Antibody variants against a cupin barrel protein

The target is a bacterial Cupin 2 conserved barrel domain protein. The site spans several beta strands and their neighbouring loops, mixing hydrophobic and charged side chains.

Target sequence: MQLQTGNLFSFEGTRGVDERIDMLVTGRHVNVERIVSMGHASPEGFWYDDSRAEWVVLLSGAAALEFEEDSMLHDMSPGDYVLIEPHCRHRVAWTHAEEPTVWLAIYCER

Starting antibody Fv: VH: QVQLQQSGPRLVRPSQTLSLTCAISGDSDPNKRFSVSWIRQSPSRGLEWLGRTTVSYKISNDYAVSVKSRITVNPDTSRNQFTLQLNSVTPEDTALYYCARSDGEGRRVSPSVFQYWGQGTLVTVSS VL: QSALTQPASVSGSPGQSITISCTGTSSDVSNLLNVNWYQQHPDKAPKVLLYENYNRASGVSSRFSGSKSGNTASLTISGLQAEDQADYHCSSDLNQTQLVFGGGTKLTVL

The two are predicted to dock like this:
């Protein structure tokens, strides 16, 4: 039996604008993912619409989210989190272009 | 409804290049994120994933280690077509070839879930 | 790369429950086993049954369920019916760039 350990700030290969997504936990009612962005933004007109609730926290870097039901951008700094209810349409407006933005996302199902 | 239609030759001689095309129709969402994989099936090896093209904010390819030296997947997103090329084939490459599509959800494209499959193309490699 | 191991065959009588296992190696503890299941009838392409270990694809009967313990995922078919006679395949991402299938399991309904 091996203890599962890691560091959310240890990763390789995000110098481009590619978003890195690693699944950390897959459970019966919860999934946990680490997301690493650098300059990533959702294309114009694109909205995420997920059937699961998502609790997401920004751990480092900077970003802004946009929600279809709210016309103002929601800036995020390290430590900020958002609970996104099922089918709450949202997009990534911008992420910091010069340093990695690290997110932890938790998806919950009923 | 998304549909995958395969085309290509059914007989290929050893040492030549196997080339198959997967055409996708029925999806009008220009912002859809997805991947197209090539998977083959034979009695001796079962299902074998060969590689994929992921279409997101940009296009990327991943290839199975077992065929990495011989495989290319070529996207033509303007025609919504994806072409497999497998070089230097031998009789061991004889198999039923499928293309399959995985759609994205949330922040990731989920390439491990094959929601749509082509009809399959049986390719025989022999003299 | 690690392989996924399935039993070559499983059999059961109508109305019974059967379980098909899919076991991966634990050589990469940073990537959790996350298994999808496919049903394949003769001369047909595979059809997804379950994804991410537990989730039923659209239109799939609640007779099909998934579970996971350690490095083994399982597909359970309850209330076995004649039309369940088919090949069953599991698949998993080994990492961000590699995916594998299990060897397949032939289910015979007696």
């Amino acid at each position: 039996m091996q203890l599962q350990t890691g560091n959310l700030f240890s990763f390789e290969g995000t110098r481009g604008v590619d978003e890195r997504i690693d699944m950390l936990v897959t459970g019966r009612h919860v999934n946990v993912e680490r997301i690493v962005s650098m300059g990533h933004a959702s294309p114009e007109g694109f909205w995420y619409d997920d059937s699961r609730a998502e609790w997401v926290v920004l751990l480092s870097g900077a970003a802004a989210l946009e929600f279809e039901e709210d016309s103002m951008l929601h800036d995020m700094s390290p430590g900020d989190y958002v609970l996104i209810e099922p089918h709450c349409r949202h997009r990534v407006a911008w992420t910091h272009a010069e340093e990695p933005t690290v997110w932890l996302a938790i998806y919950c199902e009923r | 409804q998304v549909q995958l239609q395969q085309s290509g030759p059914r007989l290929v001689r050893p040492s030549q290049t196997l080339s198959l095309t997967c055409a996708i129709s029925g999806d009008s969402d220009p912002n859809k994120r997805f991947s197209v994989s090539w998977i083959r099936q034979s009695p001796s090896r079962g299902l074998e994933w060969l590689g994929r093209t992921t279409v997101s904010y940009k296009i990327s390819n991943d290839y199975a280690v077992s065929v990495k030296s011989r495989i290319t997947v070529n996207p033509d997103t303007s025609r919504n077509q994806f072409t497999l090329q497998l070089n230097s084939v031998t009789p061991e490459d004889t198999a039923l070839y499928y293309c399959a599509r995985s759609d994205g959800e949330g922040r990731r494209v989920s390439p491990s879930v094959f929601q749509y499959w082509g009809q399959g193309t049986l390719v025989t490699v022999s003299s | 790369q690690s392989a996924l191991t399935q039993p070559a065959s499983v059999s059961g009588s109508p109305g019974q429950s059967i379980t098909i296992s899919c076991t991966g190696t634990s050589s990469d503890v940073s990537n959790l086993l996350n298994v999808n299941w496919y049903q394949q009838h003769p001369d047909k392409a595979p059809k997804v049954l379950l994804y991410e270990n537990y989730n039923r694809a659209s239109g799939v009967s609640s007779r099909f369920s998934g579970s996971k313990s350690g490095n083994t995922a399982s597909l359970t078919i309850s209330g076995l019916q004649a039309e369940d006679q088919a090949d069953y395949h599991c698949s998993s991402d080994l990492n961000q760039t590699q995916l594998v299938f299990g060897g397949g399991t032939k289910l015979t309904v007696l």

All structures and outcomes here are computed predictions, and none has been tested experimentally. Binder residues carry H: or L: for the heavy or light chain, target residues have no prefix, and numbering is sequential along each chain.

Initially, CDR-H3 pairs H:Arg107 with Glu19 and H:Arg108 with Glu33, while the light chain lies along Leu24 to Arg28. Each mutant is made from, and compared with, the incumbent, meaning the best design so far.

Q: Would the binder be expected to bind better or worse after L:N34V?

A: Neither, predicted binding is similar. In CDR-L1, L:Asn34 rests against Thr26, whereas valine only grazes Met23 and Thr26. The amide seems to offer little advantage over a small hydrophobic group here. The starting design remains the incumbent.

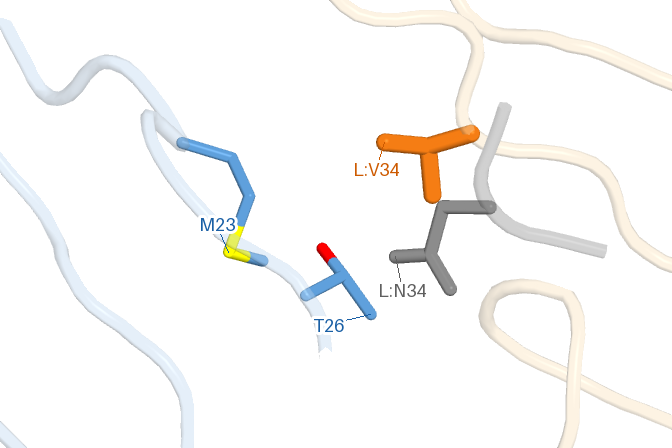
L:N34V beside Met23 and Thr26, with the old side chain gray, the new one orange and target residues blue. Only one of the repeated predictions is pictured each time, with dashes for its possible hydrogen bonds; the text follows the consensus of the predictions, so the two can differ.

Q: Does H:K58Y/H:E105R weaken or strengthen the binder's modelled grip?

A: It strengthens the predicted grip. In CDR-H2, H:Lys58 trades a salt bridge with Asp18 for tyrosine packing against Val17. In CDR-H3, H:Glu105 sits against the similarly negative Asp50, while arginine lies against Arg52, so one like-charge pairing replaces another and charge relief is an incomplete explanation.

The light chain also shifts: L:Leu33 takes over Leu24 from L:Leu32, and binder backbone hydrogen bonds form to Thr26 and Arg28. The two replacements cannot be judged separately, and both are carried forward.

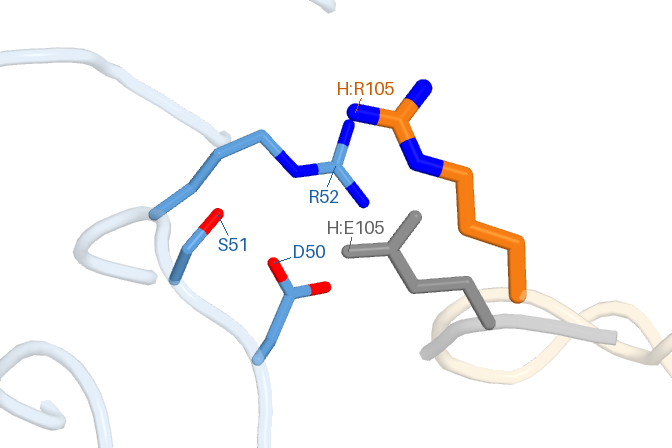
H:E105R with target Asp50, Ser51 and Arg52.

Q: Is H:Y57I/H:R105F predicted to undermine what the incumbent does well?

A: Yes, predicted binding is far worse. In the incumbent, H:Tyr57 of CDR-H2 contacts Pro43 and H:Arg105 contacts Arg52. The mutant cannot be placed reliably on the target, so there are no new contacts to explain the loss or divide the blame. Neither replacement is kept.

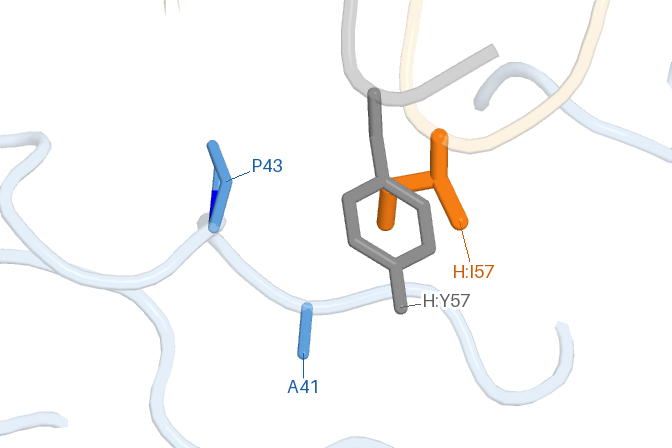
H:Y57I with target Ala41 and Pro43.

Q: Does H:R33K/L:Y54F damage predicted binding?

A: It does; computed binding suffers. In CDR-H1, H:Arg33 lies against Phe46, while lysine instead hydrogen-bonds to Tyr48. In CDR-L2, L:Tyr54 covers Thr26, Gly27 and Arg28, and phenylalanine lets go of Thr26. Either loss of packing could matter, despite added contacts from H:Tyr57. The incumbent stays.

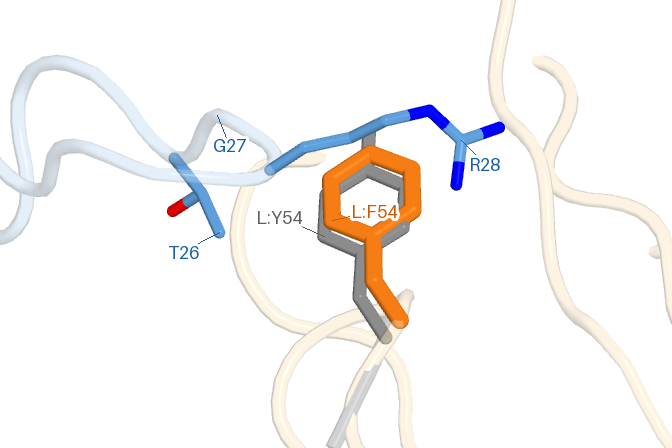
L:Y54F with target Thr26, Gly27 and Arg28.

Q: Is the L:N53V mutant expected to enhance binding?

A: Yes, it enhances predicted binding. L:Asn53 in CDR-L2 hardly reaches Thr26, but valine settles against it, plausibly because a nonpolar branch suits threonine's methyl group. Nearby, L:Leu33 gains Val25, L:Glu52 gains Met23, and L:Lys68 hydrogen-bonds to the Thr26 backbone. This mutant becomes the incumbent.

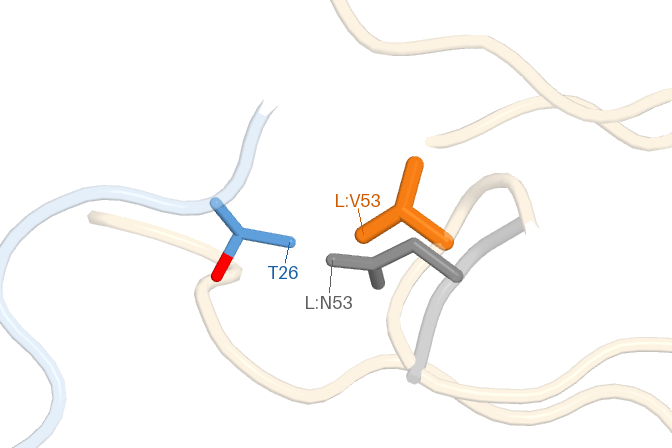
L:N53V with target Thr26.

Q: Would modelled binding be better or worse after H:R105K/H:R107G?

A: Far worse, by prediction. H:Arg107 forms a salt bridge with Glu19 and lies against Ile35 and Tyr48; glycine, lacking a side chain, merely skims Phe46 and Tyr48. H:Lys105 gives up the Arg52 contact and scarcely meets Asp50. Losing both charge pairing and packing probably loosens CDR-H3, though neither replacement is isolated. Both are dropped.

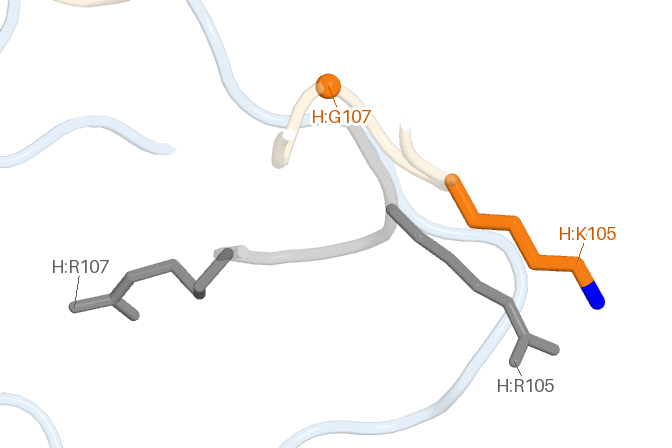
H:R105K/H:R107G with the old binder laid onto the new pose and no target residue near enough to draw.

Q: Does H:V113D loosen or tighten the predicted hold on the target?

A: Neither, the modelled hold is essentially unchanged. This CDR-H3 position makes no lasting target contact as valine or aspartate, which may explain why it tolerates a charge. Elsewhere, Asp18 switches its hydrogen bond from H:Ser56 to H:Tyr58. The incumbent stands.

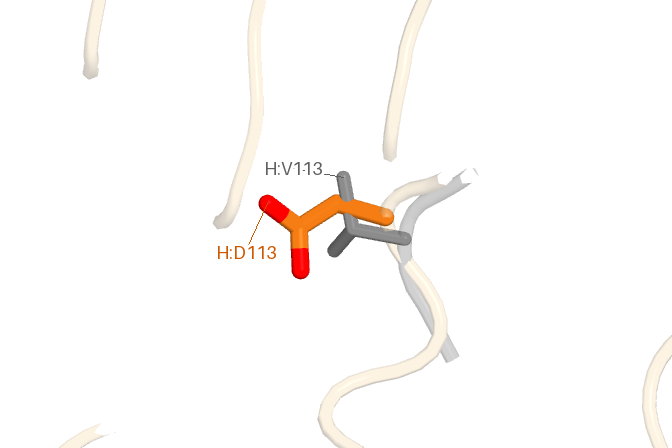
H:V113D, with no target residue close enough to show.

Q: Does H:R52A/H:R107F undermine the incumbent's modelled interface?

A: Yes, it weakens predicted binding. Alanine removes the CDR-H2 charge of H:Arg52 from the vicinity of Arg15 and makes no stable contact. H:Phe107 keeps Ile35 and Tyr48 and adds Ile21 and Val92, but cannot form the Glu19 salt bridge. Extra hydrophobic packing may not repay that loss, although the alanine could also carry a cost. Neither is kept.

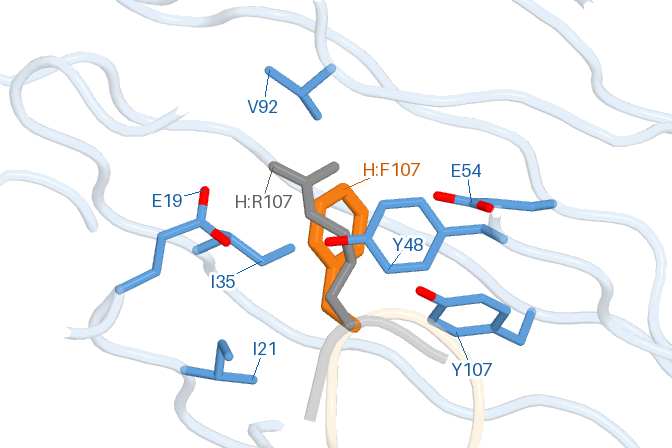
H:R107F among target residues including Glu19, Ile21, Ile35, Tyr48 and Val92.

Q: Is H:V109I/L:N34V/L:D93S expected to damage binding?

A: It is; predicted binding suffers. H:Val109 in CDR-H3 loses its faint touch on Asp18 as isoleucine. L:Val34 contacts Met23 as the asparagine does, and neither L:Asp93 nor L:Ser93 in CDR-L3 steadily engages the target. These local changes explain little. The cost may be indirect, since hydrogen bonds to Asp18 and Gln4 and packing on Val25 disappear elsewhere. The incumbent is retained.

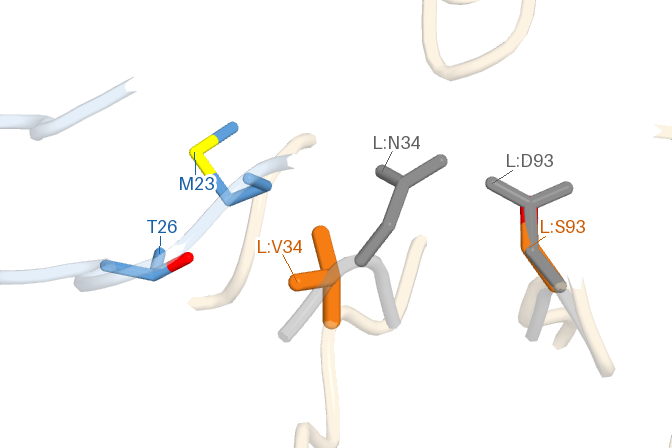
L:N34V/L:D93S with target Met23 and Thr26.

Q: Does L:Y54H enhance computed binding?

A: No, it reduces predicted binding. Histidine preserves tyrosine's contacts with Thr26, Gly27 and Arg28 and even hydrogen-bonds to the Thr26 backbone, while L:Lys68 loses its own bond there. The smaller, more polar ring may cover this turn less well. Tyrosine stays.

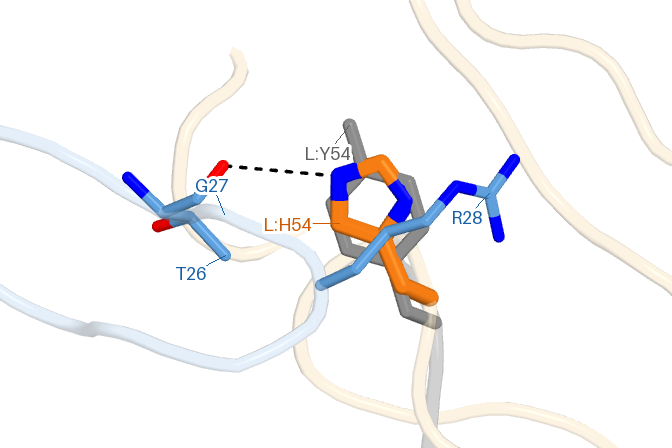
L:Y54H with target Thr26, Gly27 and Arg28.

Q: Would the binder be predicted to bind better or worse after H:T54V/H:S56I/H:V109I?

A: Neither, computed binding is about the same. In CDR-H2, H:Thr54 loses a marginal contact with Arg15 as valine, and isoleucine cannot keep the hydrogen bond from H:Ser56 to Asp18. H:Ile109, however, presses against Asp18 where valine only brushes it, and the H:Gly106 backbone bonds to Asp50. Gains and losses may cancel. The incumbent is unchanged.

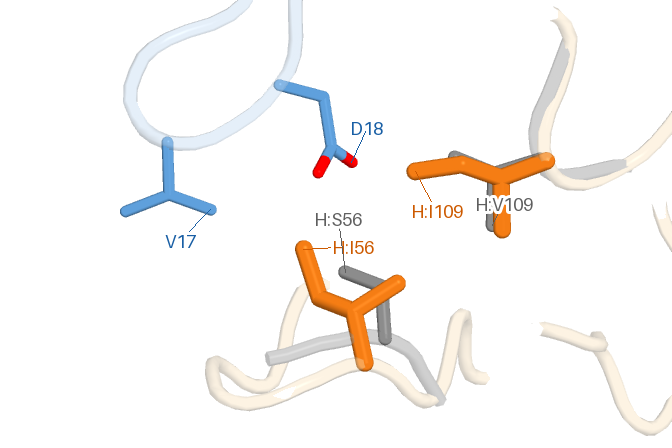
H:S56I/H:V109I with target Val17 and Asp18.

Q: Does H:G106R/H:R107Q weaken or strengthen the expected grip?

A: It weakens the predicted grip greatly. H:Gln107 still contacts Tyr48 and bonds to it through its backbone, but loses Ile35 and the Glu19 salt bridge. H:Gly106 passes lightly by Tyr48, Asp50, Arg52 and target Tyr107, whereas arginine grazes only the last. A positive charge one position earlier apparently cannot stand in for H:Arg107, and losing glycine's flexibility may add strain. Both replacements are discarded.

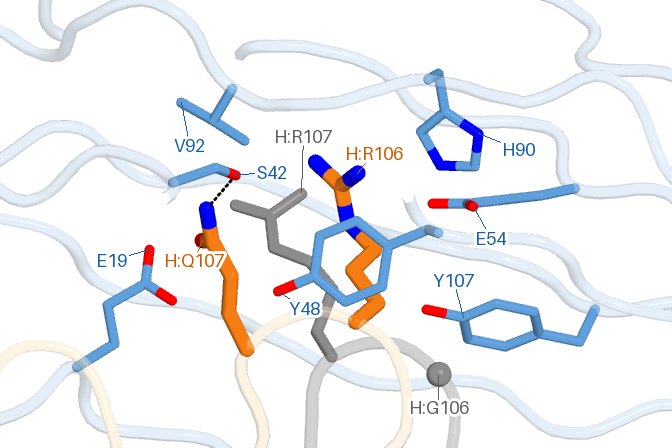
H:G106R/H:R107Q among target residues including Glu19, Tyr48, Val92 and Tyr107.

Q: Is H:T54V/H:V113D/L:N31R expected to undermine the incumbent's strengths?

A: No, it builds on them, and predicted binding improves. L:Asn31 in CDR-L1 hydrogen-bonds to Gln4; the longer arginine keeps that bond, lies along Gln4 and also bonds to the Leu24 backbone. H:Val54 gives up a slight touch on Arg15, and H:Asp113, like the valine before it, has no steady target partner. Elsewhere, H:Arg33 gains Tyr48, H:Tyr57 gains Phe46, and H:Tyr58 takes over the Asp18 bond from H:Ser56.

Only the arginine adds direct contacts of its own, but it is never tried alone, so the gain belongs to the combination. All three replacements enter the incumbent.

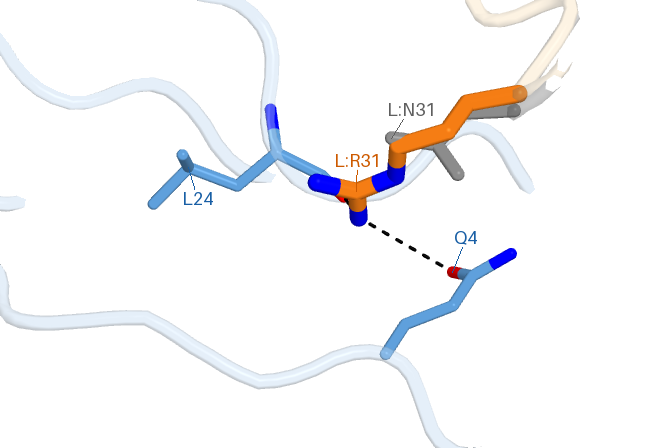
L:N31R with target Gln4 and Leu24.

Q: Does H:Y58G/L:Y54F damage modelled binding?

A: It doesn't; predicted binding is stable. Glycine gives up the packing of H:Tyr58 on Val17 and Asp18 and its hydrogen bond, but H:Ser56 and the H:Tyr57 backbone now bond to Asp18, perhaps compensating. L:Phe54 keeps Thr26, Gly27 and Arg28, suggesting that the hydroxyl is dispensable here. That hints at H:R33K as the trouble in the earlier pairing, though the backgrounds differ. The incumbent remains.

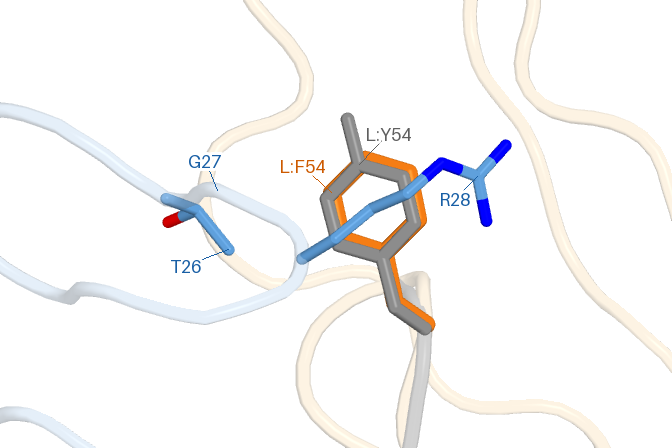
L:Y54F beside target Thr26, Gly27 and Arg28.

Q: Does the H:Y58W/H:S60N/L:Q96I mutant enhance predicted binding?

A: No, it reduces computed binding. Tryptophan keeps Val17 but loses Asp18, while H:Asn60 in CDR-H2 contacts Val17 more fully than serine and bonds to Asp18. In CDR-L3, L:Gln96 lies against Arg15 and Arg20 and hydrogen-bonds to the backbone of Glu19 and Ile21; isoleucine retains only Arg20. A nonpolar side chain cannot satisfy those backbone groups, which is a plausible cost, though not an isolated one. None is carried forward.

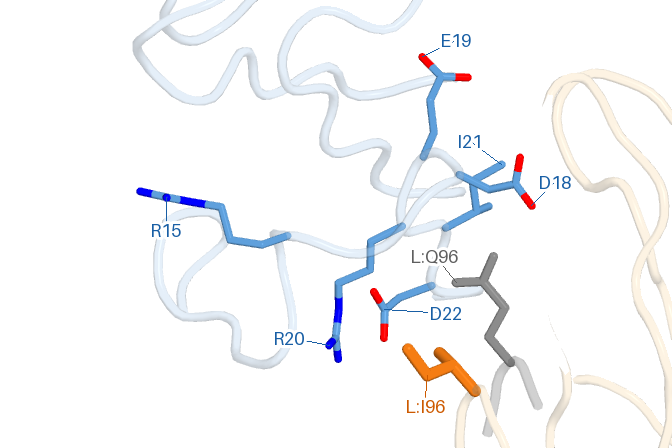
L:Q96I with target residues including Arg15, Glu19, Arg20 and Ile21.

Q: Would binding be expected to get better or worse after L:Y54L?

A: Worse, according to the prediction. Leucine keeps Gly27 and Arg28 but loses tyrosine's contact with Thr26. Packing of L:Arg31 on Gln4 and of L:Leu33 on Val25 also lapses. Hydrophobicity alone seems insufficient, and a broad, flat ring probably spans this turn better. Tyrosine is retained.

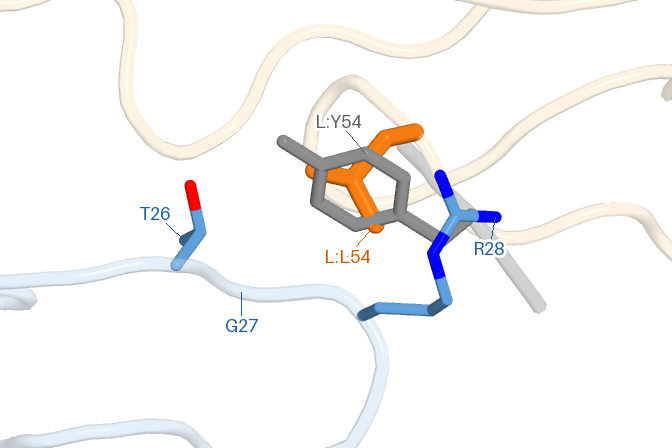
L:Y54L with target Thr26, Gly27 and Arg28.

The best design overall carries H:T54V/H:K58Y/H:E105R/H:V113D/L:N31R/L:N53V and is predicted to bind far better than the start.

Final sequence: VH: QVQLQQSGPRLVRPSQTLSLTCAISGDSDPNKRFSVSWIRQSPSRGLEWLGRTVVSYYISNDYAVSVKSRITVNPDTSRNQFTLQLNSVTPEDTALYYCARSDGRGRRVSPSDFQYWGQGTLVTVSS VL: QSALTQPASVSGSPGQSITISCTGTSSDVSRLLNVNWYQQHPDKAPKVLLYEVYNRASGVSSRFSGSKSGNTASLTISGLQAEDQADYHCSSDLNQTQLVFGGGTKLTVL

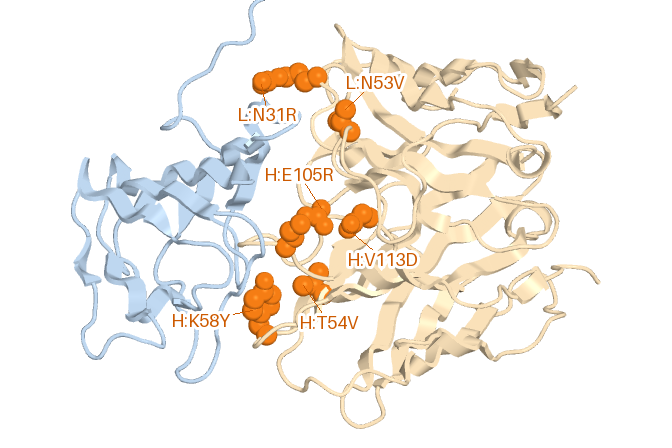
The whole final complex, with the target pale blue, the binder pale orange and side chains that differ from the start as orange spheres.

Against this target, the predictions favor a CDR-H3 that combines positive charge with long side chains able to pack. H:Arg107 pairs with Glu19 while lying on Ile35 and Tyr48, and H:Arg108, never varied, pairs with Glu33. Every mutant replacing H:Arg107 fares worse, although each includes another replacement. The best design also has H:Arg105 against Arg52, a small H:Gly106 by Asp50, and H:Arg33 and H:Tyr57 around Phe46.

On the light chain, the predictions favor a small hydrophobic residue, L:Val53, against Thr26, and a six-membered aromatic ring, as in L:Tyr54, across Thr26 to Arg28. With less certainty, they favor long polar side chains that reach target backbone, namely L:Arg31 and L:Gln96. H:Tyr58 and H:Asp113 appear more open to change. The predictions argue against histidine or leucine in place of L:Tyr54, against replacing H:Tyr57 and H:Arg105 together with nonpolar residues, and against trading the Glu19 salt bridge or the backbone bonds of L:Gln96 for hydrophobic contact alone.